Reading a nanobody interface through its substitutions

The starting design is a 113-residue nanobody set against a bacterial metal-dependent transcriptional regulator, possibly just one domain of it.

Target: MTPKREDYLKLIFELGGDEVKVNNKQIVSGLDVSAASVSEMISKLVKEDLVEHSPYQGVQLTEKGLKKASTLIRKHRIWEVFLVEHLNYTWND

Starting nanobody: EVQLVESGGGVVQPGGSLRLSCVASRIIVRYNNMAWYRQTPGNQRDWLATILSSGRILYADSVKGRFTVSRDNAKNTVYLQMNSLRPEDTALYYCRDMHYLYWGQGTLVTVSS

Folding the sequences together gives this model.
Amino acid sequence: MTPKREDYLKLIFELGGDEVKVNNKQIVSGLDVSAASVSEMISKLVKEDLVEHSPYQGVQLTEKGLKKASTLIRKHRIWEVFLVEHLNYTWND
Amino acid sequence: EVQLVESGGGVVQPGGSLRLSCVASRIIVRYNNMAWYRQTPGNQRDWLATILSSGRILYADSVKGRFTVSRDNAKNTVYLQMNSLRPEDTALYYCRDMHYLYWGQGTLVTVSS
């Protein structure tokens, strides 16, 4: 199954891509896809203003890209908060 | 409020080892993506590694093989084991919560003769 736009954004964020630039080699490794596929997707993400590309340095999330990546992560968080509160209470008694 | 407290920094000779700790409160490390960064004078901040909630660990090429991330869920703590240290590893080391984006205050590592 081919990684989608959202998979790229999530990985770039997990590699620190809101604070630092992420090079294509890191993305190739992280998604186990070809360099050509990474370059093609990066071009699409740049067109959508989700990342900025710096030659020889890599990509970094834009403010729009960070908001999108954060939303993907936060959808999972509601369930984790529920588990923390419930499990912590149960195990402490 | 989420708090992250790094410790374990210090002065070590080249080739030496240090283990950094990051103790978290108000989040559960087990269910969160946690990362280590470092910053050198000159305002370069480098990503070093991320431990995903699944347990998978991603490393920067510059530290792969020398640094190891682990976690202790009972202590709600993430560790960075640093081996074969070099002068260029001198930096302020930070842990970061990748869910709420909190930073610790950092622990200083100095590698010099």

Numbering runs sequentially along each chain, not by an antibody scheme. The nanobody's CDR2 rests on target Glu14 and Leu15, while CDR3 reaches target Phe13, Ile73 and Arg77. Binder Arg45, Asp61 and Arg96 form salt bridges with target Glu19, Lys25 and Asp18. Every structure and binding effect here is computed, and none is measured. Each variant makes one substitution in the baseline, the best design so far.

Problem. Binder Leu52, in CDR2, packs against target Glu14. What does L52M do?

Solution. Predicted affinity is lower. No reliable pose emerges, so methionine's contacts are unknown. Its longer, more flexible chain may fit less well than branched leucine.

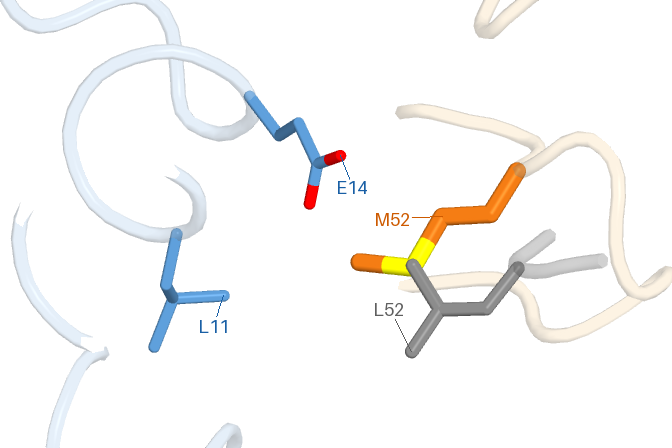
L52M near target Leu11 and Glu14, with the old side chain gray, the new one orange and target residues blue. Dashes in these pictures mark polar contacts in a single prediction; the discussion ignores those that don't recur across predictions.

Problem. In CDR1, binder Asn33 hydrogen-bonds to target Glu14. What follows from N33G?

Solution. The variant is expected to be a stronger binder and becomes the baseline. Glycine hardly meets Glu14, and the pose shifts. Binder Thr50 loses its hydrogen bond to the Glu14 backbone, but Leu52 gains target Leu11 and Trp47 trades target Leu15 for Gln26. Removing the side chain may let the nanobody settle more comfortably.

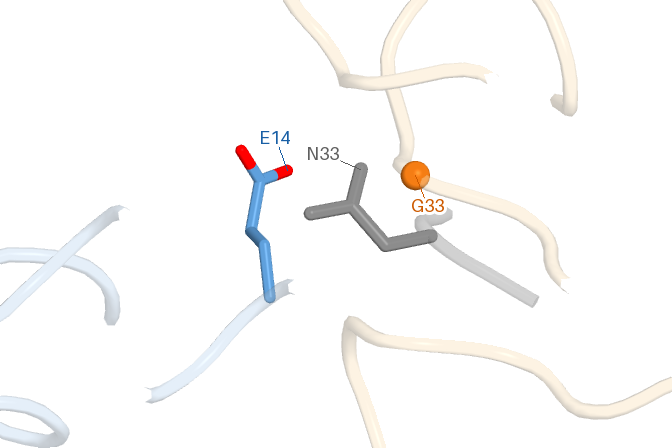
N33G beside target Glu14.

Problem. Binder Ser53, in CDR2, hydrogen-bonds to target Glu14 through both backbone and side chain. Does S53T matter?

Solution. Predicted affinity is about the same, and serine stays. Threonine keeps those bonds and adds packing on Glu14, while binder Leu101 loses target Asp18. The shared hydroxyl probably makes either residue suitable.

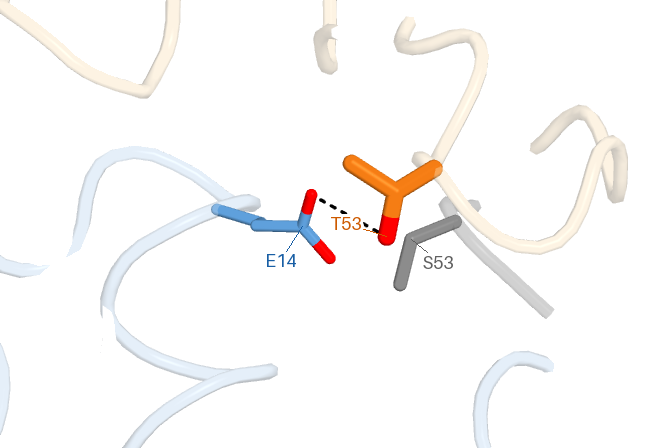
S53T beside target Glu14.

Problem. Binder Arg56, in CDR2, hydrogen-bonds to the backbone of target Ser29 and Gly30 and packs on Gly30. How does R56K fare?

Solution. The predicted effect is positive, so lysine joins the baseline. It keeps only the Ser29 bond, and binder Arg96 loses its salt bridge to target Glu19. These contacts do not explain the gain.

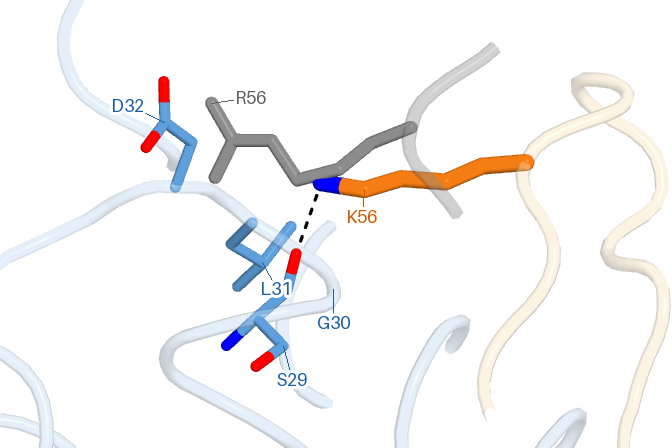
R56K near target Ser29, Gly30 and Asp32.

Problem. Binder Leu58, in CDR2, lies against target Leu15, Ser29 and Gly30. What happens with L58T?

Solution. Predicted affinity is far lower, and the pose is too uncertain to read. Threonine is shorter and more polar, so it probably cannot cover this patch as leucine does.

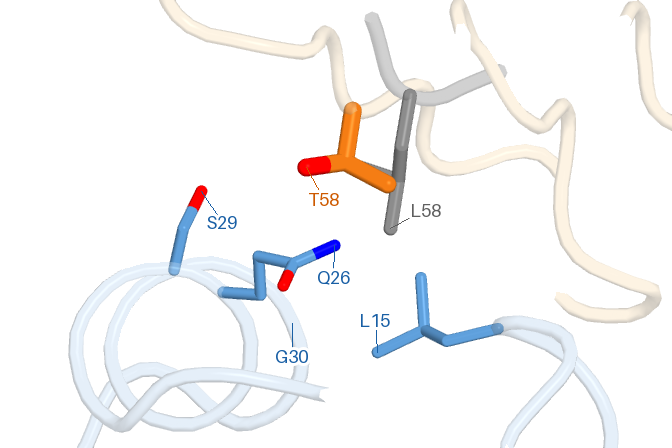
L58T near target Leu15, Gln26, Ser29 and Gly30.

Problem. In CDR3, binder Tyr100 only grazes target Arg74. What is the effect of Y100R?

Solution. It is expected to hurt. Arginine finds no lasting contact, CDR1 contacts rearrange, and binder Leu101 loses target Phe13. A positive charge is plausibly unwelcome beside target Arg74 and Arg77.

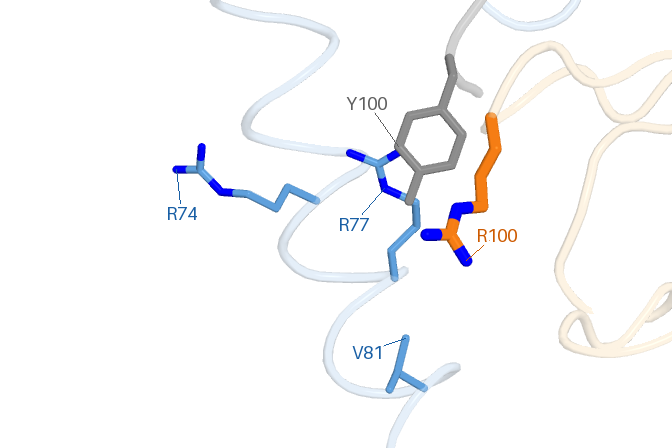
Y100R near target Arg74, Arg77 and Val81.

Problem. Binder His99, in CDR3, packs against target Ile73, Arg74 and Arg77. How does H99V compare?

Solution. This variant is expected to be a much stronger binder and becomes the baseline. Valine keeps the Ile73 packing and forms a hydrogen bond to Arg74 through its own backbone. Binder Trp47 replaces Thr50 against target Leu15. A compact nonpolar side chain likely suits Ile73 and lets the loop's backbone approach the helix.

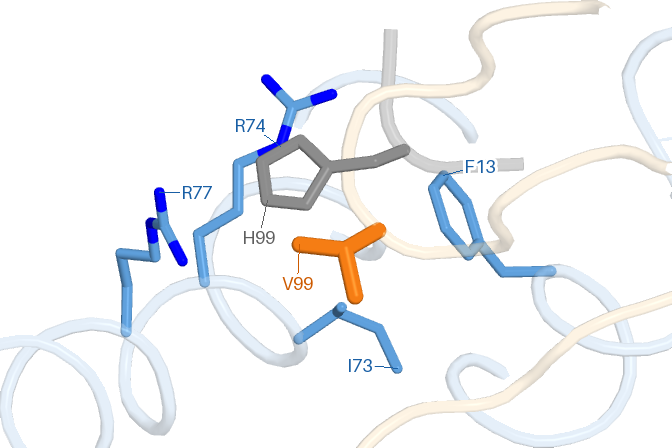
H99V near target Phe13, Ile73, Arg74 and Arg77.

Problem. Binder Leu52 now packs on target Leu11 as well as Glu14. What does L52A bring?

Solution. The predicted effect is strongly negative. Alanine barely reaches Glu14 and loses Leu11, although binder Thr50 gains packing on target Glu14 and Leu15. A methyl group seems too small to fill leucine's space.

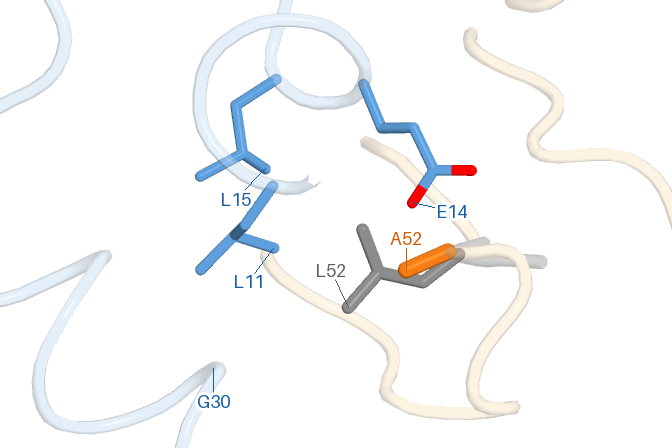
L52A near target Leu11, Glu14 and Leu15.

Problem. Binder Arg26, in CDR1, has no consistent contact with the target. Does R26L change anything?

Solution. Predicted affinity is lower. Leucine brushes target Glu85, binder Ile28 loses its packing on target Glu80, and binder Arg45 gains a salt bridge to target Glu19. The cause is unclear, though positive charge may be useful near these glutamates.

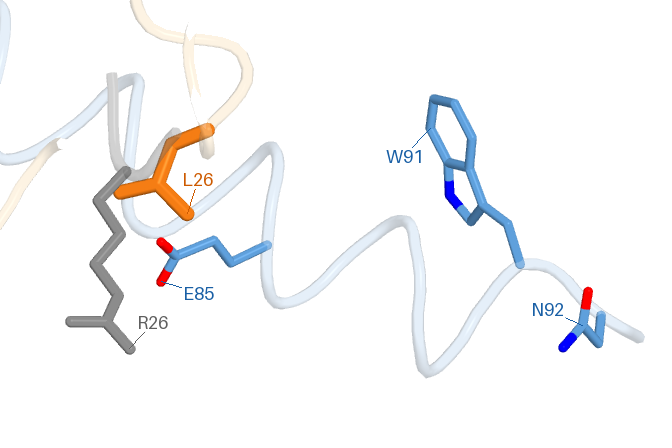
R26L near target Glu85, Trp91 and Asn92.

Problem. With binder Leu52 still against target Leu11 and Glu14, what does L52P do?

Solution. It is expected to hurt badly. Proline scarcely touches Glu14, and the pose moves. Binder Tyr31 gains target Val81 and Val84, but Ser53 loses its backbone bond to Glu14. Proline lacks leucine's reach and may also distort CDR2.

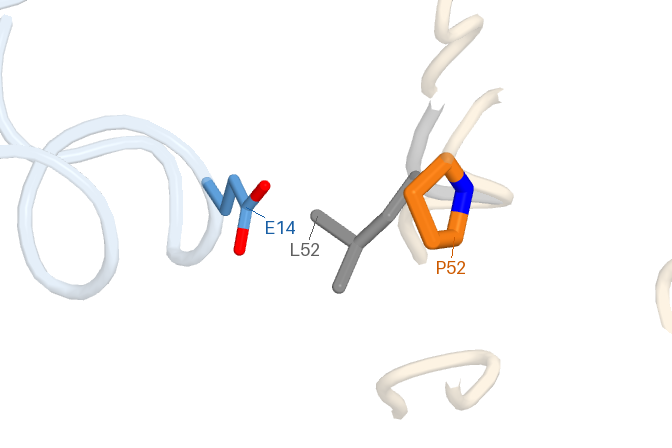
L52P beside target Glu14, with the old binder laid onto the new pose.

Problem. Binder Ile28, in CDR1, packs on target Glu80, Tyr89 and Trp91, and its backbone hydrogen-bonds to Glu80. What about I28L?

Solution. Predicted affinity is essentially unchanged, and the baseline stands. Leucine packs on target Glu80, Val84 and Trp91 without the backbone bond. This patch seems to tolerate a different shape.

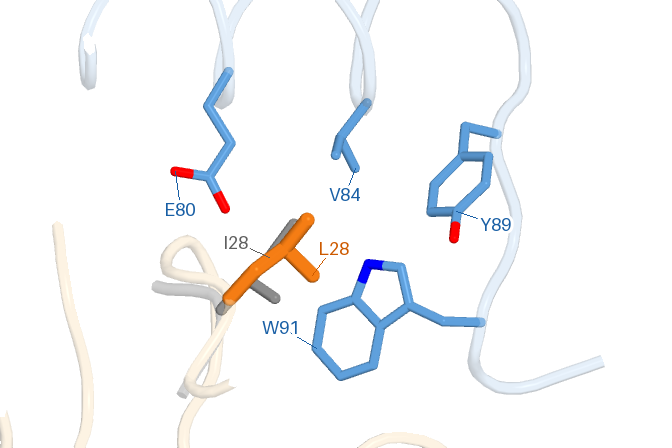
I28L near target Glu80, Val84, Tyr89 and Trp91.

Problem. Binder Leu101, in CDR3, rests on target Phe13 and Asp18. How does L101Y turn out?

Solution. A much weaker binder is expected. Tyrosine keeps both contacts, adds target Gly16 and hydrogen-bonds to the Phe13 backbone. However, binder Ile28, Trp47 and Trp103 lose packing on target Glu80, Leu15 and Glu19, respectively. The larger ring may pry the wider interface loose.

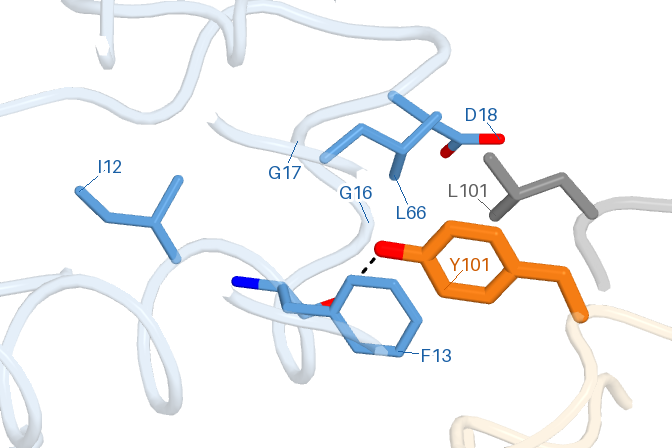
L101Y near target Phe13, Gly16 and Asp18.

Problem. Binder Ile28 still meets target Glu80, Tyr89 and Trp91. What follows from the smaller, polar I28T?

Solution. The predicted effect is neutral, and isoleucine stays. Threonine makes no persistent contact. Together with I28L, this suggests that the packing here contributes little.

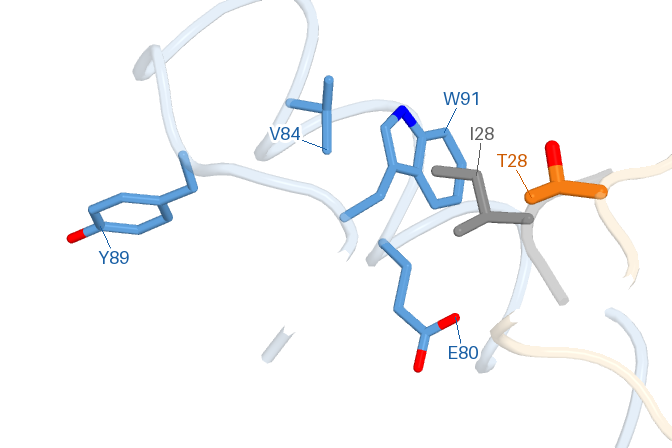
I28T near target Glu80, Tyr89 and Trp91.

Problem. Binder Asn32, in CDR1, hydrogen-bonds to target Glu80. What does N32K do?

Solution. The substitution is expected to hurt. Lysine forms no salt bridge with Glu80 and merely skims target Arg77. It is probably too long to replace asparagine's bond, and it brings like charges together.

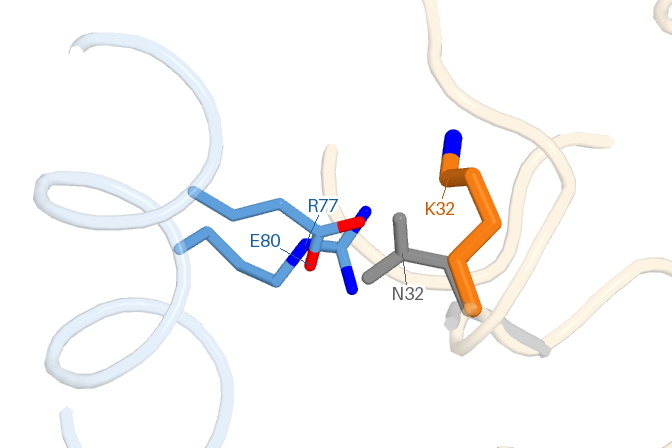
N32K near target Arg77 and Glu80.

Problem. Binder Arg30, in CDR1, makes no regular contact with the target. How does R30K fare?

Solution. Predicted affinity holds about level, so arginine remains. Lysine also stays clear of the target, consistent with a charge-preserving swap at an exposed position.

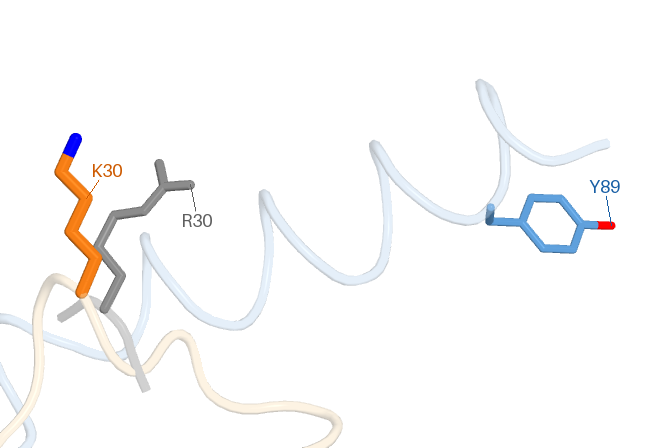
R30K near target Tyr89.

Problem. In this baseline, binder Tyr100 packs against target Arg74 and Arg77. What is the effect of Y100S?

Solution. Predicted affinity is much lower. Serine makes no stable contact, and binder Val99 loses its backbone bond to Arg74. As with Y100R, the aromatic ring is gone. It likely offers the arginines a flat surface and steadies the loop.

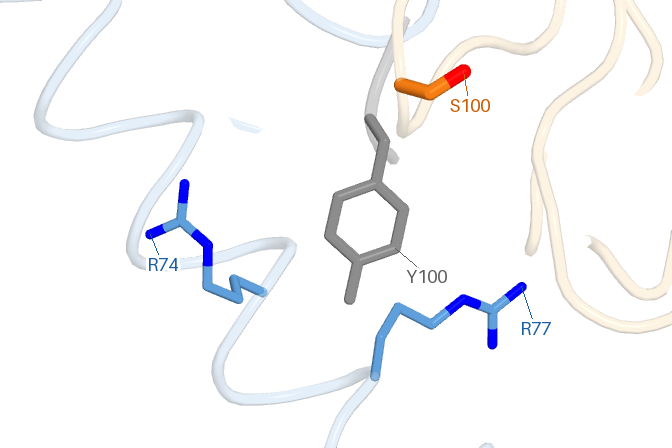
Y100S near target Arg74 and Arg77.

The best design is N33G+R56K+H99V. Its predicted affinity is far higher than that of the start, and its interface is modelled with confidence.

Final nanobody: EVQLVESGGGVVQPGGSLRLSCVASRIIVRYNGMAWYRQTPGNQRDWLATILSSGKILYADSVKGRFTVSRDNAKNTVYLQMNSLRPEDTALYYCRDMVYLYWGQGTLVTVSS

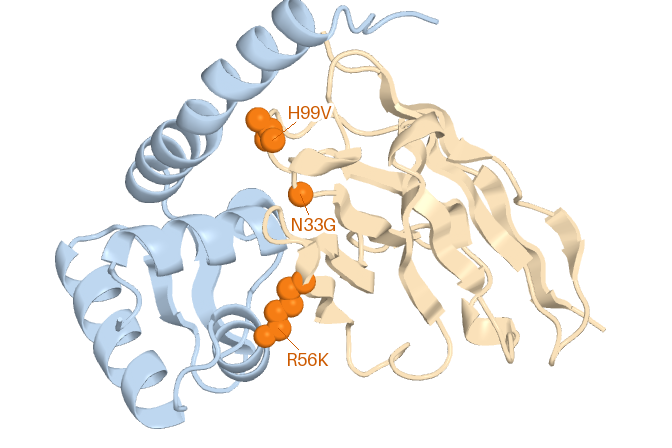
The whole final complex, with the target pale blue, the binder pale orange and side chains that differ from the start as orange spheres.

Against this target, the predictions favor leucine at binder positions 52 and 58, covering target Leu11, Glu14, Leu15 and the Ser29–Gly30 patch. Between them, they favor a small hydroxyl residue at 53 for Glu14 and lysine at 56, which in the final model also forms a salt bridge with target Asp32. In CDR3 they favor compact valine at 99 against target Ile73, tyrosine at 100 against Arg74 and Arg77, and leucine at 101 against Phe13. In CDR1 they favor glycine at 33, asparagine at 32 for target Glu80, and keeping Arg26, while positions 28 and 30 tolerate the substitutions tried.

The predictions argue against shrinking or reshaping Leu52 and Leu58, removing the ring at 100, enlarging 101, and placing positive charge at 32 or 100, near the target's arginines. They favor the fit of the whole interface over extra contacts at any one residue.